# Changing a nanobody against a KTSC domain, one mutant at a time

The surface covered by this nanobody (VHH) consisted of a helix and a neighboring strand on a KTSC domain-containing protein from Bacillales. It offered acidic side chains at one end of the helix and hydrophobic ones further along.

Target sequence: MIYGTKLLETDTEIFIAALTKTPVYVWSLDSLGVYYQVNSGFIVKYTPDEVQIHPEQDSSMTKWYSRETNEFSIRF

Starting nanobody sequence: QLQLVESGGGLVQAGGSLRLSCTASGSTRPMGWFRQGPGKEREFVAVISWDGGETYYVDSVKGRFTISRDNAKNTLYLQMNSLKSEDTAVYYCAAADARDVYVAYWGKGTRVTVSS

This is the structural model for those sequences.
Amino acid sequence: MIYGTKLLETDTEIFIAALTKTPVYVWSLDSLGVYYQVNSGFIVKYTPDEVQIHPEQDSSMTKWYSRETNEFSIRF
Amino acid sequence: QLQLVESGGGLVQAGGSLRLSCTASGSTRPMGWFRQGPGKEREFVAVISWDGGETYYVDSVKGRFTISRDNAKNTLYLQMNSLKSEDTAVYYCAAADARDVYVAYWGKGTRVTVSS
Repeated sequence: MIYGTKLLETDTEIFIAALTKTPVYVWSLDSLGVYYQVNSGFIVKYTPDEVQIHPEQDSSMTKWYSRETNEFSIRF
Repeated sequence: QLQLVESGGGLVQAGGSLRLSCTASGSTRPMGWFRQGPGKEREFVAVISWDGGETYYVDSVKGRFTISRDNAKNTLYLQMNSLKSEDTAVYYCAAADARDVYVAYWGKGTRVTVSS
């Protein structure tokens, strides 16, 4: 977790971020629990297992991120 | 398609109270209240989880507003106390469908006007 961001841990927190169209950071973890990638975008949809993100950069396609191997945060 | 109908808005003097309701046409997961004041963007007000165990409020309403839900009636409530002129807005109900958690629905809104 980078300083100045708040982790979205629950469906309720993800619901708020999606509906407010709040930009989120997506932190990807490897099998050792080490962060290897950071992306940003807006939550389009989510399920108990995945969150669909529309990348902040222009016309890039939406992508589903597993909630098991990714963390989602907003600027606090 | 999930439908949400808000009620309970009206004109009230500062310091007064109102209770908003939102009835859903089916089962829901998180539900929440958002508001949009004159010339402002829509802002988060409060949200509650399906079982009521998790609630969040925007700082400006903490201690004054209480969100609750009655799942037997598919109804969401917002008890608004100690109202201020800054609370003047159209209040919108939002909910995620229990069958389709990844899709959120909005109501048409109910107007709250707080006079000084």

The target's helix carried D11, T12, E13, F15, I16, L19 and T20, and its strand included V44 through T47. Numbering is sequential along each chain and follows no antibody scheme. All structures and outcomes here were predicted by computer, and none was measured.

Each mutant was made from, and compared with, the best design so far, called the baseline. The first baseline was the starting nanobody, which could not be placed on the target with confidence. Changes always refer to binder residues.

## Mutant 1: S49T

S49T added a methyl group to a CDR2 serine that had no reliably known contacts. The mutant ranked lower and was dropped. Its placement was also uncertain, so the structure offered no explanation.

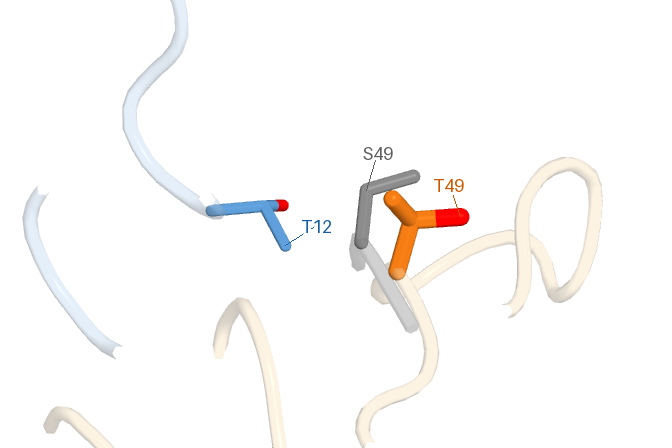
S49T beside target T12, with the old side chain in gray, the new one in orange and the target in blue. These views use one predicted model apiece and draw its polar contacts as dashes; the text counts only contacts that most of the models share.

## Mutant 2: E54Y

E54Y exchanged an acidic CDR2 residue, whose partners were unknown, for a large aromatic one. Predicted affinity was lower, and E54 stayed. Without a dependable pose, the effect of the lost charge could not be told from that of the added bulk.

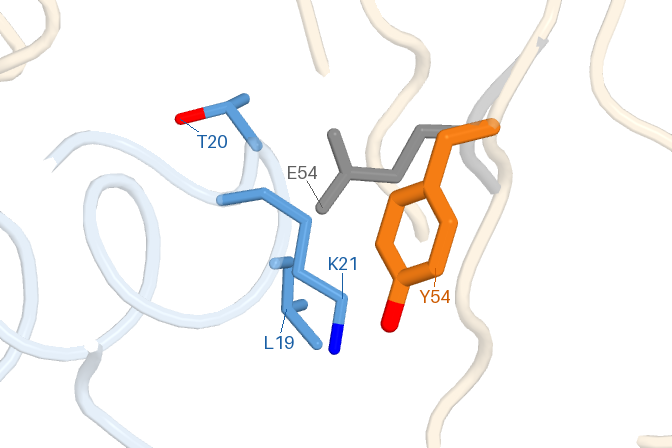
E54Y with target L19, T20 and K21, the old binder overlaid on the new pose.

## Mutant 3: A94Y

A94Y put a ring in place of a methyl group at the base of CDR3, where no contacts could yet be assigned. The result was a predicted loss, so alanine was kept. Tyrosine may have been too large, although no trustworthy complex emerged to show this.

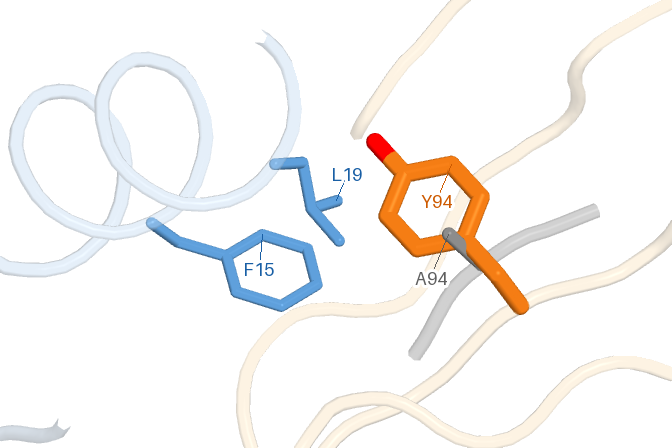
A94Y alongside target F15 and L19.

## Mutant 4: P30R/E54T/A104G

P30R/E54T/A104G added a positive charge to CDR1, removed a negative one from CDR2 and trimmed CDR3. None of the old residues had established contacts. The mutant was predicted to bind more weakly and was set aside. Its pose remained unresolved, and no single change could be blamed.

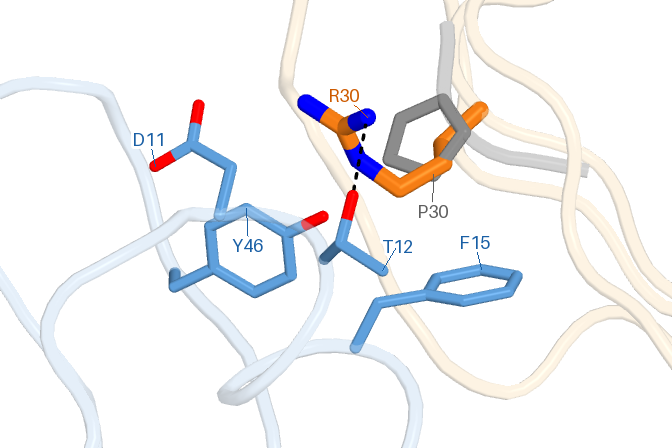
P30R with target D11, T12, F15 and Y46.

## Mutant 5: P30E

P30E replaced the CDR1 proline, still without known partners, with a flexible, acidic glutamate. This mutant ranked far higher and became the baseline.

The binder now had a well-defined pose, in which E30 lay against target D11, T12, F15 and Y46 and formed a hydrogen bond to Y46. Glutamate has a short hydrocarbon stem for packing and a tip that accepts hydrogen bonds. Together these apparently outweighed the repulsion expected from nearby D11. Freeing the backbone from proline may also have helped.

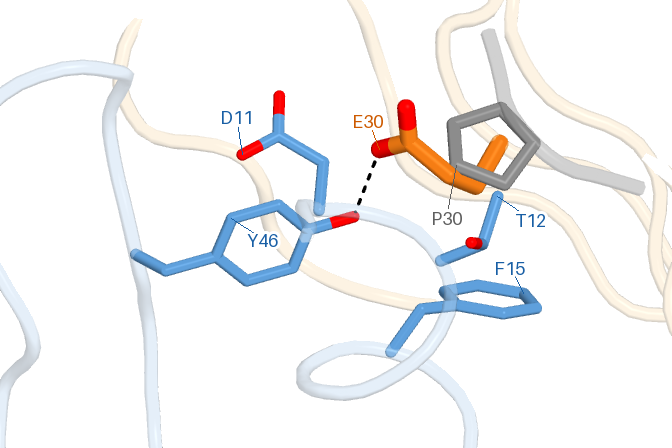
P30E among target D11, T12, F15 and Y46.

## Mutant 6: V103A

V103A shortened a CDR3 valine that rested against target K45. Predicted affinity was essentially unchanged, and the baseline kept valine. Alanine only grazed K45, which suggested that the valine's packing there was worth little.

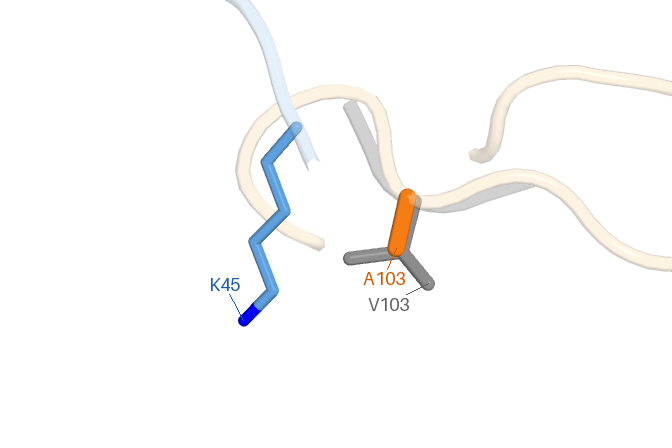
V103A next to target K45.

## Mutant 7: Y56R

Y56R altered a framework position just after CDR2, where tyrosine contacted target T12, E13 and I16. The change was predicted to strengthen binding and joined P30E in the baseline.

R56 still touched E13 and I16, and it added a salt bridge to E13 and a hydrogen bond to T12. Elsewhere, binder F34 gained contact with target F15 and T20, and binder E54 with target T12. Charge pairing with E13 was the likely benefit, even though the arginine also sat near the target's positive K6.

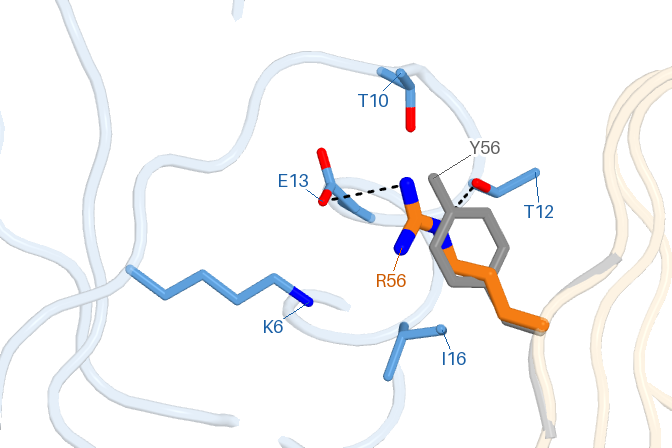
Y56R with target K6, T10, T12, E13 and I16.

## Mutant 8: E30P/R56Y/Y102F

E30P/R56Y/Y102F restored two starting residues and removed a hydroxyl from CDR3. E30 had supplied the hydrogen bond to target Y46, and R56 the salt bridge to target E13. Y102 had touched target Y46, T47 and P48 and bonded to the backbone of Y46.

A large predicted loss followed, and the baseline stood. The mutant could no longer be placed reliably. Undoing two favorable changes probably sufficed to explain this, leaving the effect of Y102F unknown.

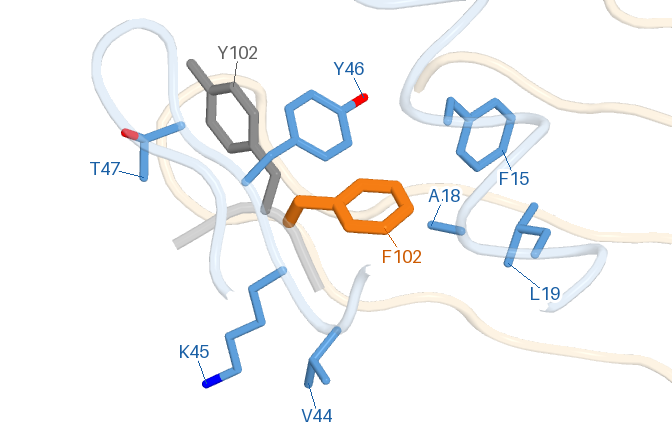
Y102F with target F15, A18, L19 and V44 through T47.

## Mutant 9: E30A

E30A cut back the glutamate that touched target D11, T12 and F15 and hydrogen-bonded to Y46. Predicted affinity was far lower, so E30 remained.

A30 reached only F15. Binder F34 also lost target F15, and binder R56 lost its hydrogen bond to target T12. Alanine avoided both proline's rigidity and the repulsion from D11, yet fared poorly, so the glutamate side chain itself seemed to matter.

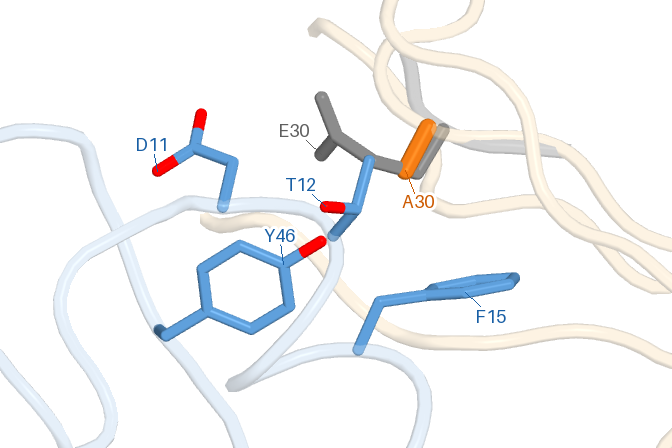
E30A beside target D11, T12, F15 and Y46.

## Mutant 10: A94I

A94I enlarged the alanine at the base of CDR3, which lay just within reach of target F15 and L19. The mutant ranked far lower and was discarded.

I94 packed against L19, and binder Y102 picked up target K45. However, binder E30 lost its contact with target T12, R56 its hydrogen bond to the same residue, and F34 its contact with target F15. The branched side chain probably pushed the binder out of position on the helix. Limited room would also fit the earlier result with tyrosine.

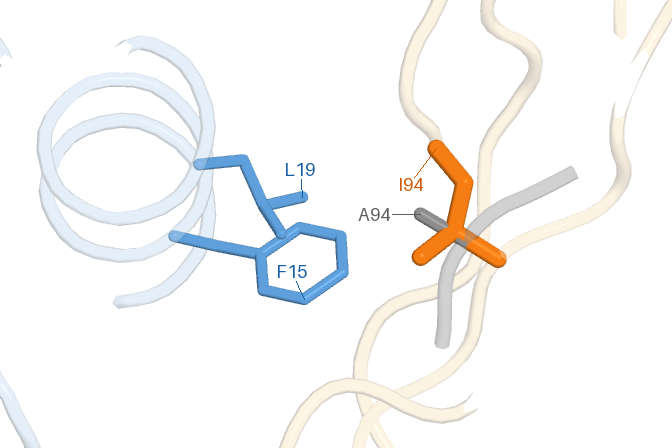
A94I with target F15 and L19.

## Mutant 11: G32R/R56H/A95S

G32R/R56H/A95S changed two small residues that skimmed target F15, G32 just after CDR1 and A95 in CDR3, along with the arginine paired with target E13. It was predicted to bind much more weakly and was not kept.

No dependable pose remained. Histidine is shorter than arginine and mostly neutral, and arginine at position 32 would bring bulk and charge toward a hydrophobic ring. Either could have hurt, but the three changes were not separated.

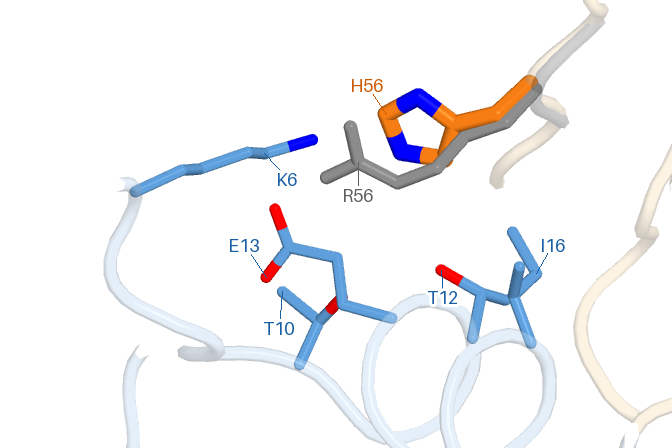
R56H with target K6, T10, T12, E13 and I16, the mutant overlaid on the baseline's pose.

## Mutant 12: E30P/M31T/A104G

E30P/M31T/A104G replaced the glutamate bonded to target Y46, a methionine at the fringe of target F15 and a CDR3 alanine resting on target L19. Predicted affinity fell sharply, leaving the baseline as it was.

The binder's placement again became uncertain. Losing E30 was a plausible cause, given E30A, though the other changes may have contributed.

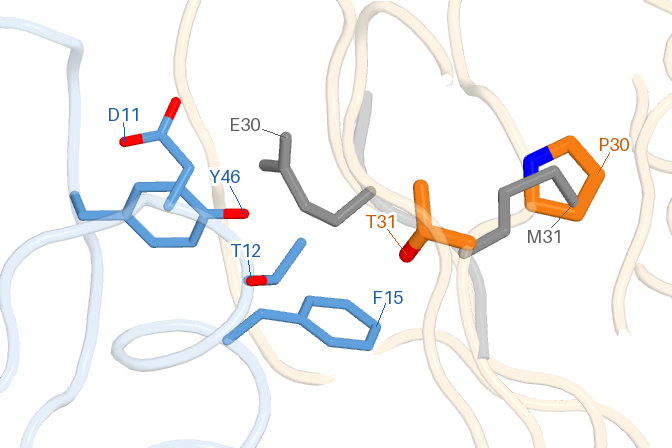
E30P/M31T with target D11, T12, F15 and Y46, the mutant overlaid on the baseline's pose.

## Mutant 13: G32A/V103A/A104G

G32A/V103A/A104G added a methyl group where G32 scarcely reached target F15, and shrank two CDR3 residues, V103 against target K45 and A104 against target L19. The mutant was predicted to bind more tightly, and all three changes entered the baseline.

A32 now packed against F15, while G104 only brushed L19. A103 touched target Y46 and formed a backbone hydrogen bond with target V44, and binder V101 formed another with Y46. Binder Y102 shifted from target Y46 to V44, F34 shifted from target F15 to I16, and R56 lost its hydrogen bond to target T12.

Smaller side chains may have let CDR3 pair with the target strand, much as strands pair in a sheet, while A32 filled a small gap. V103A alone had been neutral in an earlier baseline, and the predicted gain could not be assigned to any one change.

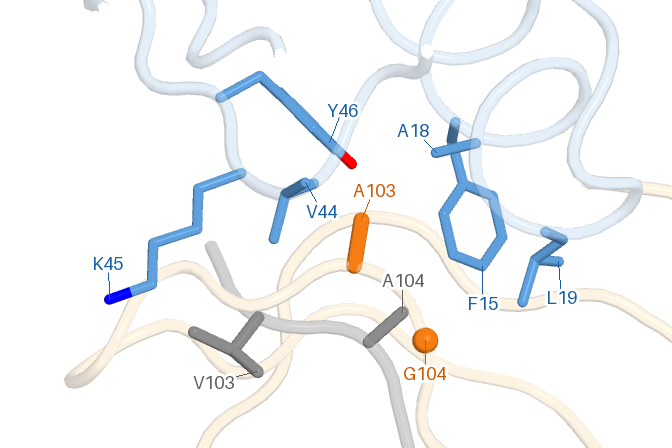
V103A/A104G with target F15, A18, L19, V44, K45 and Y46.

## Mutant 14: E30T/R56H/A96Y

E30T/R56H/A96Y replaced the hydrogen-bond partner of target Y46, the salt-bridge partner of target E13 and a CDR3 alanine lying against target F15 and Y46. The combination ranked far lower and was dropped.

Its contacts could not be read with confidence. Threonine and histidine probably lacked the reach of the residues they replaced, and tyrosine may have crowded the two target rings, but each one's share was unknown.

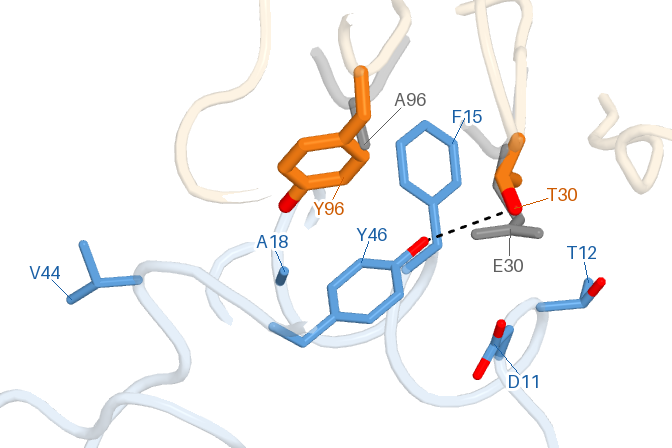
E30T/A96Y with target D11, T12, F15, A18, V44 and Y46.

## Mutant 15: V47I

V47I added one carbon to a framework valine just before CDR2 that sat against target T12, F15 and I16. The change was predicted to weaken binding, so valine stayed.

Isoleucine touched the same three residues. However, binder A32 lost target F15, F34 lost target I16, and E54 lost a hydrogen bond to target T10. Valine apparently filled this space already, and extra bulk may have held its neighbors away from the helix.

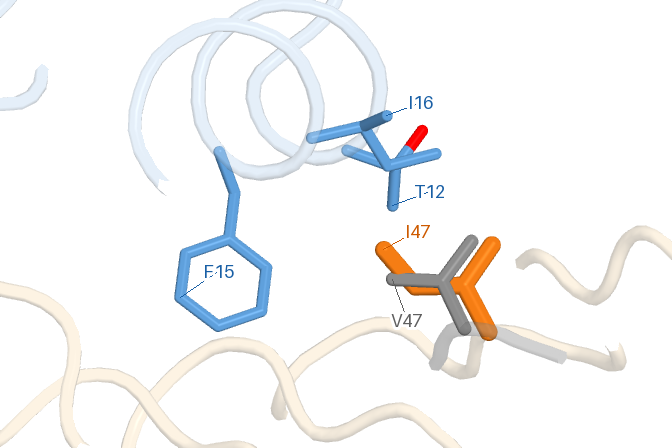
V47I beside target T12, F15 and I16.

## Mutant 16: R56Y

R56Y returned tyrosine to the position where arginine contacted target E13 and formed a salt bridge with it. Predicted affinity was lower, and R56 was retained.

Y56 made only glancing contact with target T12. Binder A32 lost target F15, A103 lost its backbone bond to target V44, and Y102 moved from V44 to target Y46, T47 and P48. The result mirrored mutant 7 and supported the inference that the charge pair helped seat the binder.

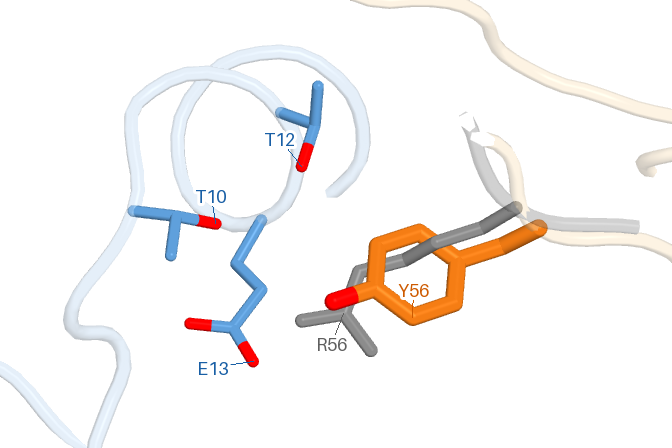
R56Y with target T10, T12 and E13.

## Mutant 17: A32M

A32M lengthened the alanine whose methyl group met target F15. This brought a large predicted loss, and the baseline kept alanine.

The mutant had no reliable pose. Methionine is hydrophobic, so size was a likelier problem than polarity. A space with room for only glycine or alanine would also fit the outcome of the mutant carrying G32R.

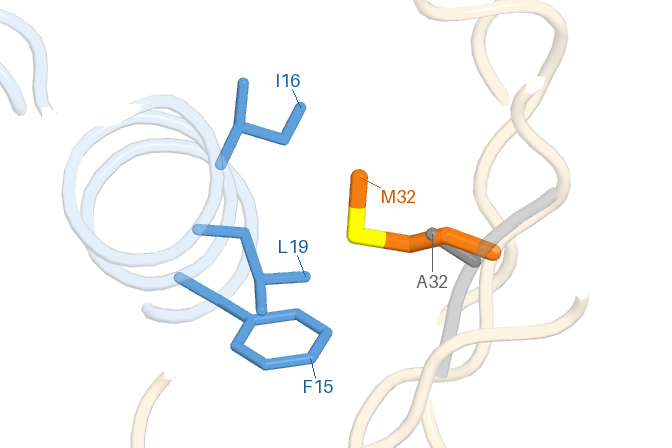
A32M alongside target F15, I16 and L19.

## Mutant 18: R29N

R29N replaced a CDR1 arginine that formed a salt bridge with target D11. The mutant ranked about level with the baseline, which kept R29.

N29 lacked the bridge and only brushed target Y46. Salt bridges exposed to water often contribute little, which may explain why this one seemed more dispensable than the one made by binder R56.

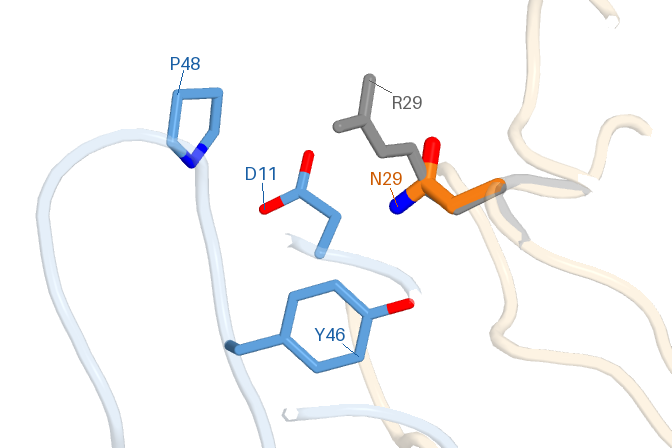
R29N with target D11, Y46 and P48.

## Mutant 19: R56Y/V101A/A103G

R56Y/V101A/A103G removed the arginine paired with target E13 and trimmed two CDR3 residues. V101 had touched target K45 and T47 and bonded to the backbone of Y46, while A103 had touched Y46 and bonded to the backbone of V44. The mutant was predicted to bind more weakly and was not adopted.

Y56 rested on target T12, A101 met target K45 and W64, and G103 hardly reached the strand. The salt bridge and both backbone bonds were gone. Binder A32 lost target F15, and Y102 shifted as in mutant 16. Because R56Y alone had caused a predicted loss and several of these shifts, the cost of the CDR3 changes was unclear.

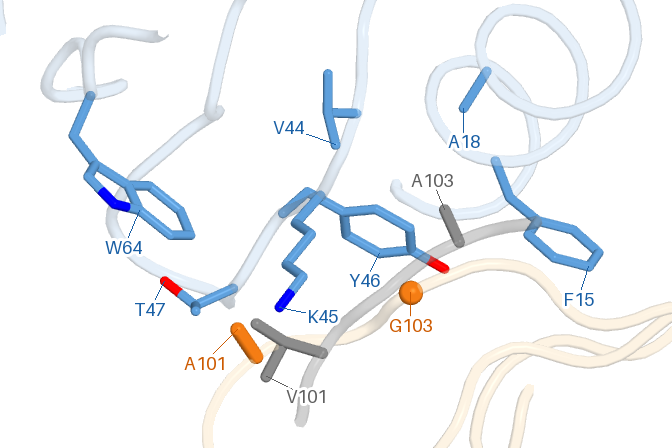
V101A/A103G with target F15, A18, V44 through T47 and W64.

## The best design and what the target wants

Mutant 13 remained the best design. It carried P30E/G32A/Y56R/V103A/A104G, ranked far higher than the start and had a confidently predicted interface.

Final sequence: QLQLVESGGGLVQAGGSLRLSCTASGSTREMAWFRQGPGKEREFVAVISWDGGETRYVDSVKGRFTISRDNAKNTLYLQMNSLKSEDTAVYYCAAADARDVYAGYWGKGTRVTVSS

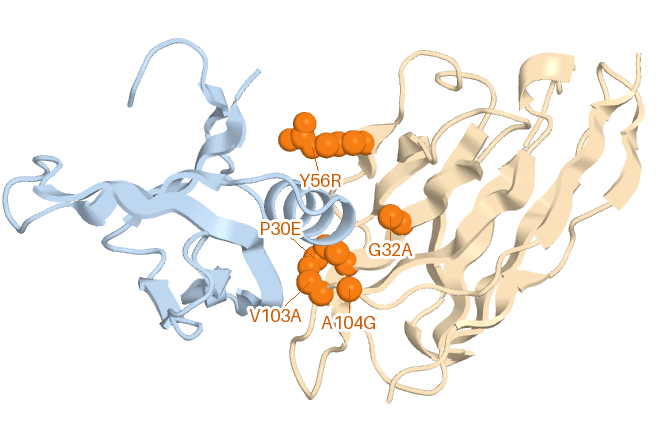
The final complex, with the target in pale blue, the binder in pale orange and the side chains that differ from the start as orange spheres.

At the acidic end of the target helix, the predictions favored two long, charged binder residues: glutamate at position 30, hydrogen-bonded to target Y46, and arginine at position 56, paired with target E13. Single changes supported both, with the larger effect at position 30. Charge alone was a poor guide, since E30 was favored despite neighboring target D11, while the bridge from binder R29 to D11 mattered little. Binder E54, preferred over tyrosine, added hydrogen bonds to target T10 and T12.

Over target F15, I16 and L19, the predictions favored compact nonpolar side chains: alanine at binder positions 32 and 94, and valine at 47. Binder F34, F44, A96 and W106 completed this surface, though none was tested alone. Along the target strand, the favored CDR3 made backbone hydrogen bonds through V101 and A103, followed by glycine at 104, an arrangement supported only as part of a combination.

The changes to avoid, according to the predictions, were removing E30 or R56 and adding bulk beyond alanine at 32 and 94 or beyond valine at 47. Against this helix, even one extra carbon could lower predicted affinity.